The surface that the modelled binder covered was a mixed one: strand and loop residues around a histidine and a cysteine, a nearby acidic strand residue, a few helix positions, and a leucine at the very end of the chain. It belonged to a DUF1922 domain-containing protein from an unclassified member of Candidatus Bathyarchaeota. The binder was an antibody Fv. The structures were modelled, and every change in binding described here was predicted, not measured.

The target sequence: MYLVIICHNCGQFLLAKTGQKTRRCPYCETRLVLDKAKKVAHTKTAQEASSVIRALKRKNSVGSL

The starting Fv, heavy then light chain: VH: QVQLQESGGDLVKPGGSLRLSCAASGFTVSDHDMNWVRQAPGKGLEWLSSINHIPSEINYADSVKGRFTISRDNAKNSLYLQMNSLRAEDTAVYYCARTQIIYGTGTFLLYWGQGTLVTVSS VL: QSALTQPPSASGSPGQSVTISCTGTSSDVGKFNYVSWYQQHPGKAPKLMIYEVSKRPSGVPDRFSGSKSGNTASLTVSGLQAEDEADYFCSSLGSKGSWVFGGGTKLTVL

Co-folded model of the target and the binder:
């Protein structure tokens, strides 16, 4: 089982396995506590989680402010 | 319209204390990561402190840890910096800034106030 | 947190291009894409010009561009105009919401 979570420091989407307690963000190296992280999806496979991440990035991909 | 306005800068003697305020409009302070950044005259920018939204967390640069305290008042929609044990090297323009996060894209300091001058001198 | 290294000054004539460097390490600039550039006119607050190495906020002209190679990020200002005369700072995001800045580059338009 996989989670799609948001890094609170850099805002990137990333995947983690269920049952892990912490995860280092691969984008900014902030240590995330998974119980406290914002979770946006649960999936059975890592491939499904990656697909969810791509879709979320497409939805949020406005580069404008 | 997002706006930030600092106030409370003054001339103080070394060892003194001062409290800076940052009034926010156009957004709710407690919903965002907020920062203090300073700039000594003729020098670069130095990040000092943040008060984060989720998780709720406060961080300080080593140069001010133990002397400065960041806080916010949700009723007044304001950010504060309590500065104690002031030194000549704390002389600077002090800015408040809001972190902007666009999930899956990026994070940056988008909104800045105009700054308030603190002078620490005998 | 490590400081980022910028040249203290840069200059160019109107209409020319100028590139300002920002050098970090393989542990920050070389590893991550969280380089931002800020413009600051005298007496004014910093203004975000570039984020995530090369992206422009709305309202920043496309003559401002950013790039990165190895441990060095670059800001290029093409078609130089008088109002581009300002201080320019690079930054990198640290952990826990912290920010690290370069020492700044004073850009002079000749």
């Amino acid at each position: 089982m996989y989670l799609v979570i948001i890094c609170h420091n850099c805002g990137q989407f990333l995947l983690a396995k269920t049952g892990q307690k912490t995860r280092r963000c691969p984008y900014c190296e902030t240590r995330l506590v998974l119980d406290k992280a914002k979770k946006v999806a649960h999936t059975k496979t890592a491939q499904e989680a990656s697909s969810v991440i791509r879709a979320l990035k497409r939805k949020n991909s406005v580069g404008s402010l | 319209q997002v706006q930030l306005q600092e106030s409370g800068g003054d001339l103080v003697k070394p060892g003194g204390s001062l409290r800076l305020s940052c009034a926010a409009s156009g957004f709710t302070v407690s919903d965002h990561d907020m920062n203090w950044v300073r700039q000594a005259p003729g020098k670069g920018l130095e990040w000092l402190s943040s008060i984060n939204h989720i998780p709720s967390e406060i961080n300080y640069a080593d140069s001010v840890k133990g002397r400065f305290t960041i806080s916010r008042d949700n009723a007044k929609n304001s950010l504060y910096l309590q500065m104690n044990s002031l030194r000549a090297e704390d002389t600077a323009v002090y800015y408040c800034a809001r972190t902007q996060i666009i999930y899956g894209t990026g994070t940056f300091l988008l909104y800045w106030g105009q700054g308030t001058l603190v002078t620490v001198s005998s | 947190q490590s400081a980022l290294t910028q040249p203290p000054s840069a200059s160019g004539s109107p209409g020319q291009s100028v590139t300002i460097s920002c050098t970090g390490t393989s542990s920050d600039v070389g590893k991550f894409n969280y380089v931002s550039w800020y413009q600051q006119h005298p007496g004014k607050a910093p203004k975000l010009m570039i984020y995530e190495v090369s992206k422009r906020p709305s309202g920043v002209p496309d003559r401002f561009s950013g790039s990165k190679s190895g441990n060095t990020a670059s800001l290029t200002v093409s078609g130089l105009q008088a109002e581009d005369e300002a201080d320019y700072f690079c930054s990198s995001l640290g952990s826990k919401g912290s920010w690290v800045f370069g020492g700044g580059t004073k850009l002079t338009v000749l």

H: and L: marked the binder's chains, residues without a prefix were the target's, and numbering ran straight along each chain. The starting Fv could not be placed reliably on the target, so the early rounds had no contacts to lean on.

The opening round combined H:I102V/H:G106E in CDR-H3 with L:Y34Q in CDR-L1. What the old residues touched was unknown. The three mutations together against the target: predicted unfavorable. The variant could not be placed reliably either, so the loss had no structural explanation, and no single mutation could be blamed. The template stayed as it was.

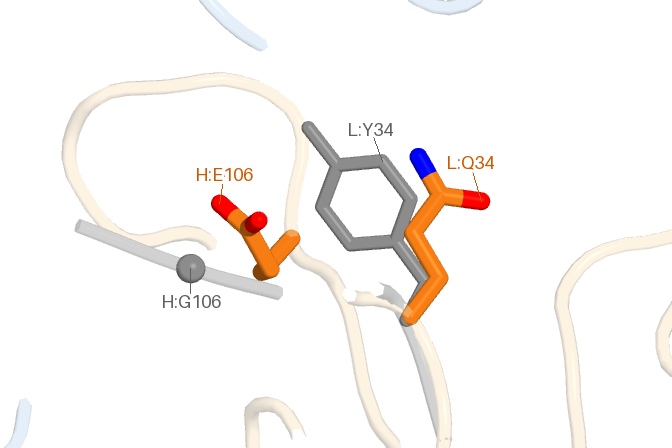
L:Y34Q and H:G106E, with old side chains in gray and new ones in orange; target residues would be blue, but none lies close enough to be drawn. Throughout, dashed lines are the polar contacts of just the one model drawn; some don't hold up in repeat predictions, and the text doesn't count them.

Next came H:E57D in CDR-H2, one acid swapped for a shorter one, again with no dependable contacts beforehand. The predicted affinity class for H:E57D was unaltered. The new model was no clearer, but the swap kept the negative charge, which may be why little changed. The template was kept.

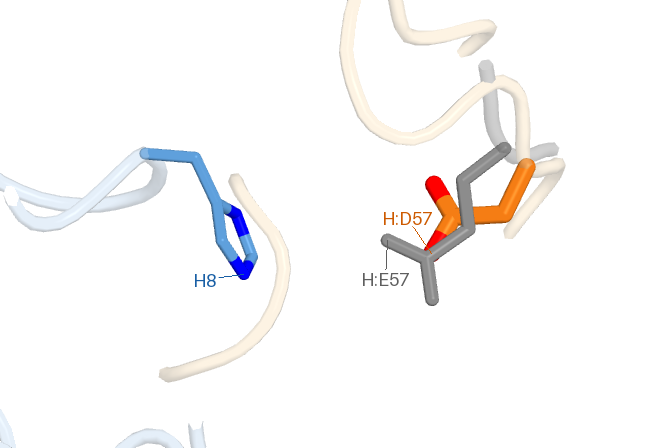
H:E57D, drawn with H8 of the target.

The following round took L:L93Y in CDR-L3, replacing an aliphatic side chain with a larger aromatic one that carries a hydroxyl. The leucine's partners were not known. Against the target, L:L93Y was predicted to make for a worse binder. This was a lone mutation, so the loss belonged to it, perhaps because of the added bulk, though no trustworthy contacts were there to confirm that. The template did not change.

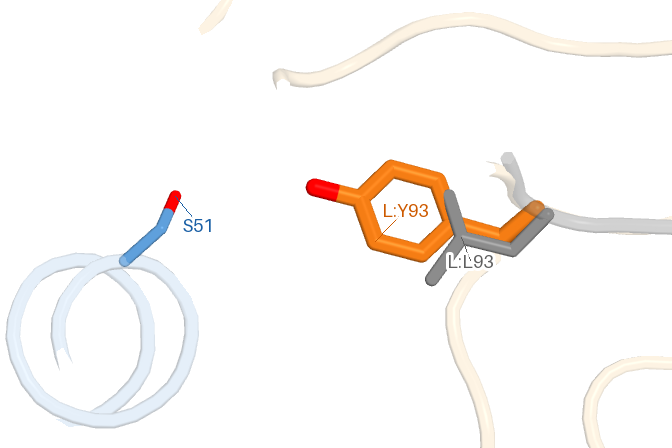
L:L93Y, the old binder laid onto the new pose, with S51 of the target.

Then three mutations went in together: H:I54N in CDR-H2, L:K31S in CDR-L1 and L:K96S in CDR-L3. One greasy side chain became polar and two positive charges disappeared, all at positions with no readable contacts. The binding call was a prediction of weakened binding relative to the template. The contacts stayed unreadable, so the share of each mutation remained open. The template carried on unchanged.

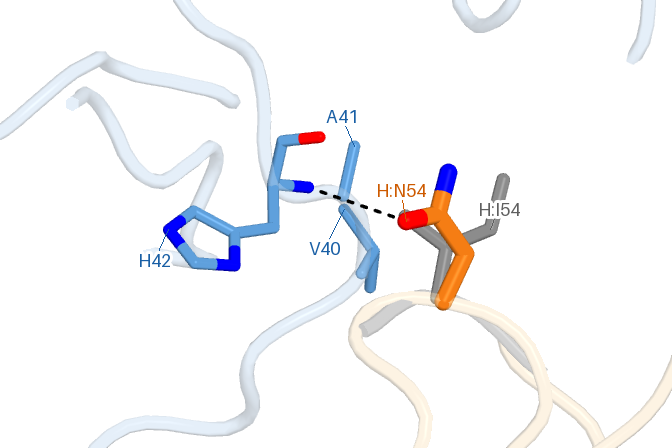
H:I54N, the old binder laid onto the new pose, with V40, A41 and H42 of the target.

L:K31E/L:Y34N/L:G94S stayed within the light chain's CDR-L1 and CDR-L3. It reversed a charge, removed an aromatic ring and gave a glycine a small side chain. Here too the old contacts were unknown. The variant's affinity for the target was estimated to be lower than that of the template. The model offered no reliable reason, and the mutations were not separated. The template survived again.

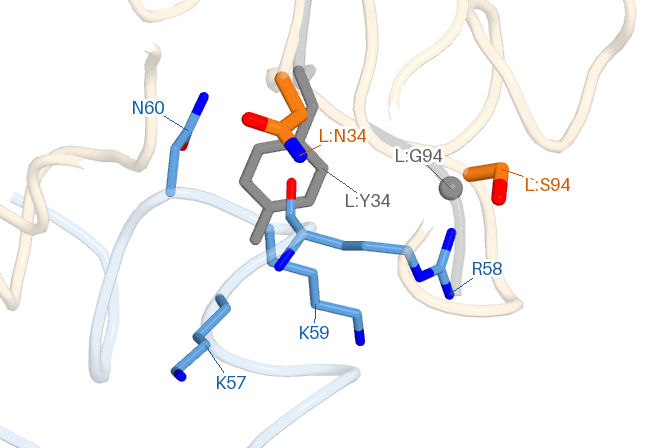
L:Y34N and L:G94S, the old binder laid onto the new pose, with K57, R58, K59 and N60 of the target.

The next combination was H:H53Y in CDR-H2, L:N33K in CDR-L1 and L:S95R in CDR-L3: one new aromatic ring and two new positive charges, still without known contacts for the old residues. Introduced into the template, the trio produced a predicted gain in binding to the target. L:R95 now sat loosely near N9, C28, E29 and T30, while H:Y53 and L:K33 had no lasting contact. A positive charge near acidic E29 could have helped, but the gain belonged to all three. They became the new template.

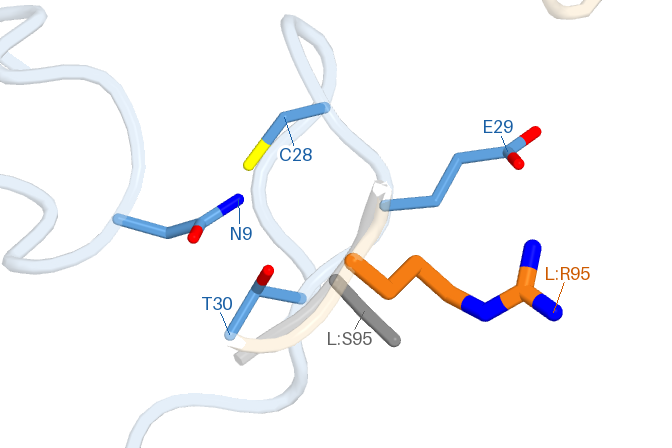
L:S95R, with N9, C28, E29 and T30 of the target.

H:D33N, in CDR-H1, was tested alone. The aspartate had only brushed against H8. H:D33N against the target: predicted favorable. The asparagine made the same light contact with H8, so the contacts did not explain the gain. The mutation joined the template.

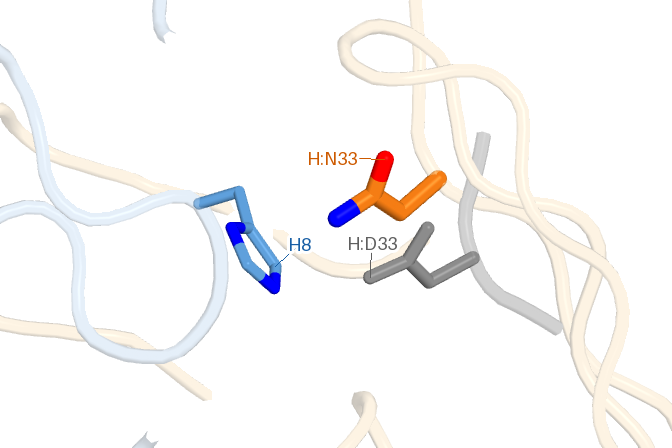
H:D33N, with H8 of the target.

The round after that combined H:G104A/H:F108P in CDR-H3 with L:Y51D in the light-chain framework. H:G104 had shared a backbone-to-backbone hydrogen bond with G11, and H:F108 and L:Y51 had both lain against L65. The predicted affinity class was compromised, and by a large margin. No reliable placement remained. Losing the aromatic ring of H:F108 beside greasy L65 may have contributed, but this round could not tell the three apart. The template was retained.

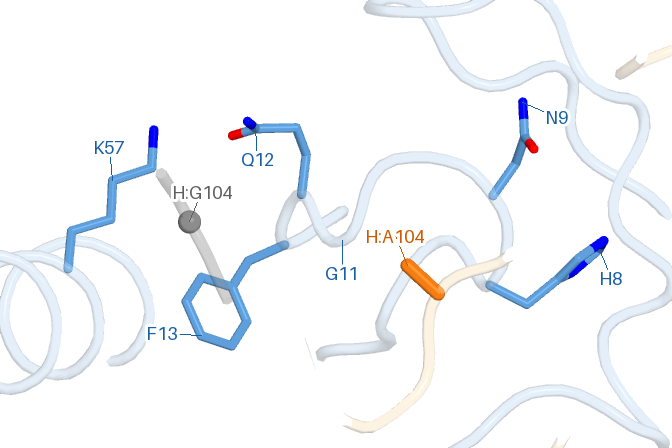
H:G104A, the variant laid onto the earlier design's pose, with H8, N9, G11, Q12, F13 and K57 of the target.

L:Y51G then took away one of those side chains by itself, a tyrosine resting against L65. Against the target, it was predicted to make for an essentially unchanged binder. The glycine had no steady contact, while the side chain of H:T107 gained a hydrogen bond to the backbone of C10. That new bond may have offset the lost tyrosine contact. The mutation was not carried forward.

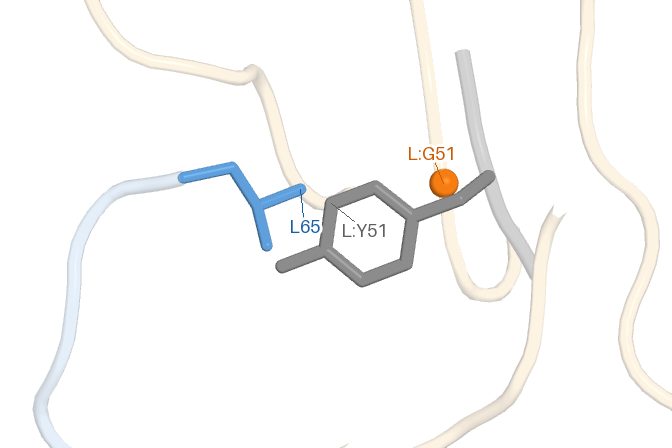
L:Y51G, with L65 of the target.

H:P55G, in CDR-H2, replaced a proline that had lain against H8. The binding call was predicted improvement relative to the template. The glycine itself touched nothing steadily, but H:N33 now hydrogen-bonded to the backbone of H8, and H:N52 both hydrogen-bonded to H8 and lay against it. These polar contacts plausibly outweighed the lost proline contact. H:G55 entered the template.

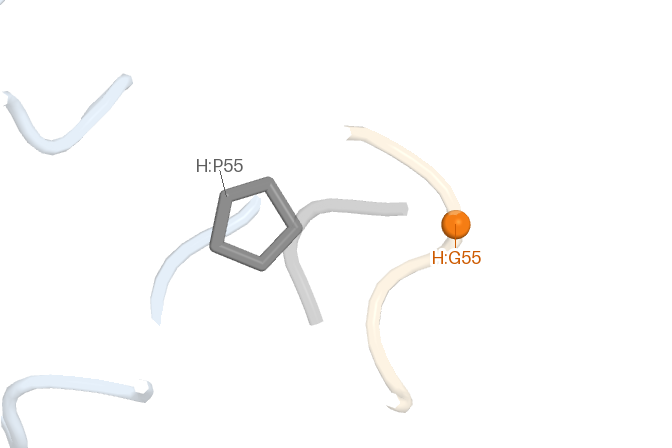
H:P55G, the old binder laid onto the new pose, with no target residue close enough to be drawn.

Another round joined H:Y53L/H:E57W in CDR-H2 with L:P57G in CDR-L2. H:Y53 had lain against H8, H:E57 had hydrogen-bonded to it, and L:P57 had rested on L65. The variant's affinity was estimated to be lower than that of the template. H:L53 kept only a glancing contact with H8, H:W57 lay against H8 without the hydrogen bond, and L:G57 was only marginally near L65. New contacts from H:I54 to K36 and from L:Y34 to Y27 did not rescue the prediction. Losing the ring at H:53 and the acid at H:57 may have mattered, though the round did not separate them. The template stood.

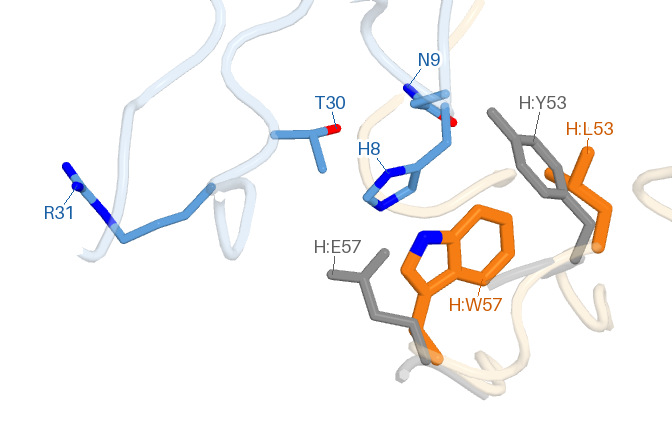
H:E57W and H:Y53L, with H8, N9, T30 and R31 of the target.

H:G104K returned to the CDR-H3 glycine whose backbone paired with G11, this time as a single mutation. Introduced into the template, it produced a large predicted loss in binding to the target. The variant could no longer be placed with any reliability. The likely reason was size: glycine has no side chain, and lysine brings a long one. The template kept its glycine.

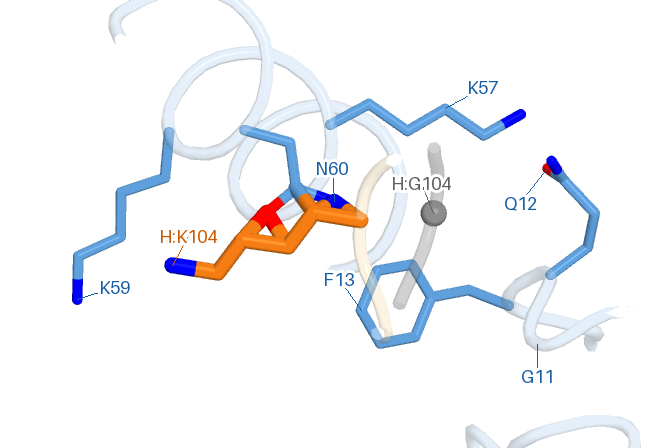
H:G104K, with G11, Q12, F13, K57, K59 and N60 of the target.

H:E57D came back in company with L:Y34D and L:Y51Q. H:E57 had hydrogen-bonded to H8, L:Y34 had lain against C10, and L:Y51 had both hydrogen-bonded to the backbone of L65 and lain against it. The trio against the target: no appreciable effect, by prediction. H:D57 kept the bond to H8, as a shorter acid could, while L:D34 and L:Q51 lost steady contact. Why those losses cost so little was not clear from the contacts. The template did not move.

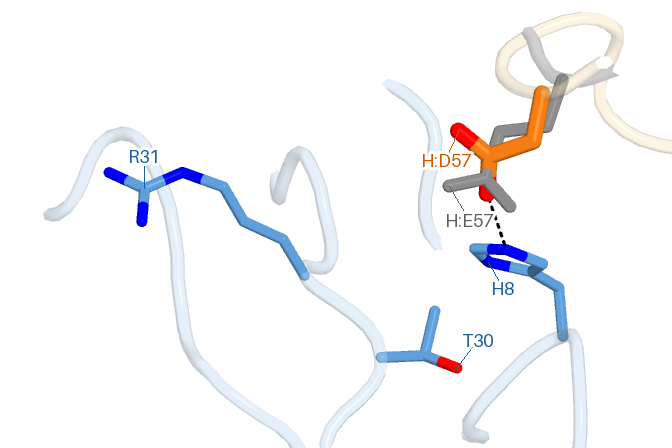
H:E57D, with H8, T30 and R31 of the target.

H:I101Y in CDR-H3 was paired with L:Y34F in CDR-L1 and L:S58A in CDR-L2. H:I101 had only skimmed H8, N9, C10 and G11; L:Y34 had lain against C10; L:S58 had been marginally near L65. The predicted affinity class was improved. The side chain of H:Y101 now hydrogen-bonded to the backbone of H8 and N9 and lay against N9, C10 and G11. L:F34 covered C10 and Q12, L:A58 shared a backbone-to-backbone hydrogen bond with L65, and H:I102 reached N60, though H:N52 lost its contacts with H8. Tyrosine's ring and hydroxyl probably suited this mixed surface, but the gain was shared. All three mutations went into the template.

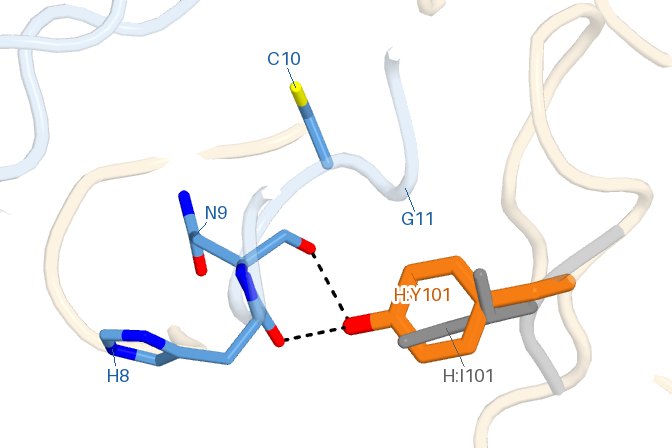
H:I101Y, with H8, N9, C10 and G11 of the target.

H:I54G/L:K31R/L:K96S followed. H:I54 had lain against H8, L:K31 had formed a salt bridge with E29, and L:K96 had hovered near N9 and T30. Against the target, the trio was predicted to make for a much worse binder. L:R31 kept the salt bridge and L:S96 stayed loosely near the same residues, but H:G54 touched nothing steadily. The missing isoleucine side chain was therefore the most visible suspect, not a proven cause. The template was unchanged.

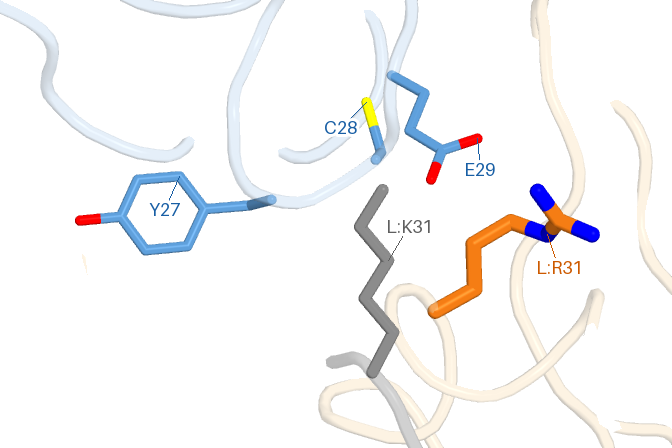
L:K31R, the old binder laid onto the new pose, with Y27, C28 and E29 of the target.

H:Y53T/L:G94Y/L:K96H began from H:Y53 against H8, a backbone hydrogen bond from L:G94 to N9, and L:K96 loosely near N9 and T30. The binding call was a prediction of far weaker binding than the template's. H:T53 only grazed H8. L:Y94 kept its backbone bond, L:H96 gained a backbone hydrogen bond to T30 and lay against it, and L:F34 and L:R95 picked up C28 and T30. Meanwhile H:I102, H:F108 and L:Y51 all came away from L65. That loss of greasy contact may explain the drop, though no one mutation could be singled out. The template stayed in place.

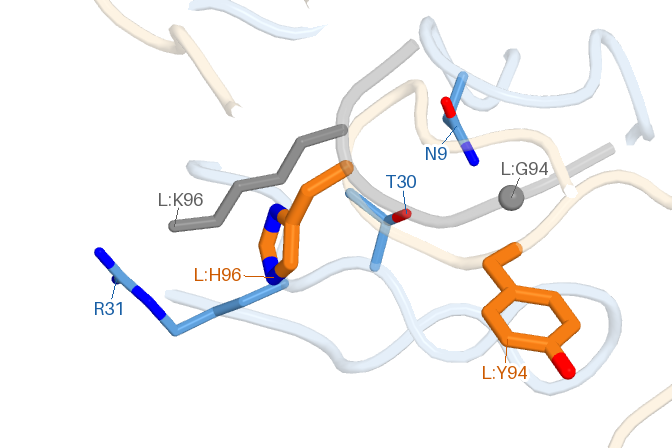
L:K96H and L:G94Y, with N9, T30 and R31 of the target.

The overall best was therefore the design that had taken on H:I101Y/L:Y34F/L:S58A, on top of H:H53Y, L:N33K, L:S95R, H:D33N and H:P55G. It was predicted to bind far better than the starting Fv, with moderate confidence in its modelled interface.

The best design, heavy then light chain: VH: QVQLQESGGDLVKPGGSLRLSCAASGFTVSDHNMNWVRQAPGKGLEWLSSINYIGSEINYADSVKGRFTISRDNAKNSLYLQMNSLRAEDTAVYYCARTQYIYGTGTFLLYWGQGTLVTVSS VL: QSALTQPPSASGSPGQSVTISCTGTSSDVGKFKFVSWYQQHPGKAPKLMIYEVSKRPAGVPDRFSGSKSGNTASLTVSGLQAEDEADYFCSSLGRKGSWVFGGGTKLTVL

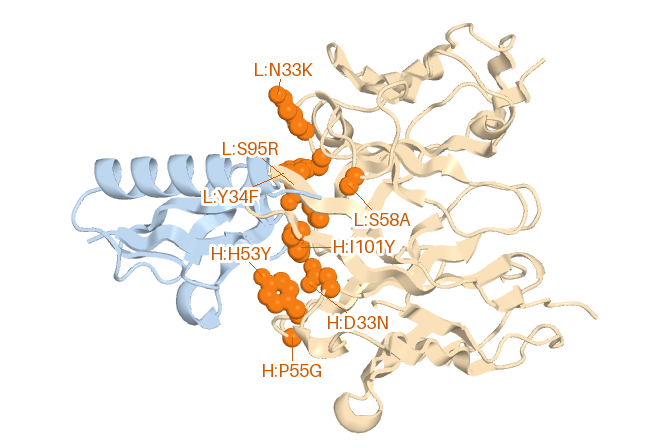
The whole final complex, with the target in pale blue, the binder in pale orange, and side chains that differ from the start as orange spheres.

What did this target want from a binder? The predictions favored a close CDR-H3. H:104 should stay glycine: lysine alone was predicted to be very damaging, and alanine appeared in a combination that fared as badly. H:101 favored tyrosine over H8 to G11, though that gain was shared. Around L65, the model placed greasy side chains at H:102 and H:108, while L:51 tolerated change better: glycine alone made little difference.

Over H8, the predictions favored asparagine at H:33, glycine at H:55 and an acid at H:57, where aspartate served about as well as glutamate. Tyrosine at H:53 and isoleucine at H:54 looked worth keeping, but their replacements were tested only in combinations. Near E29, positive side chains at L:31 and L:95 made chemical sense, and both formed salt bridges in the final model; their separate value was never isolated. L:93 favored leucine over tyrosine. Phenylalanine at L:34 came with a gain, yet aspartate there came in a neutral combination, so an aromatic was a preference, not a requirement.

The things to avoid were side chains at H:104, tyrosine at L:93 and, more tentatively, trimming the H:53 and H:54 side chains that covered H8.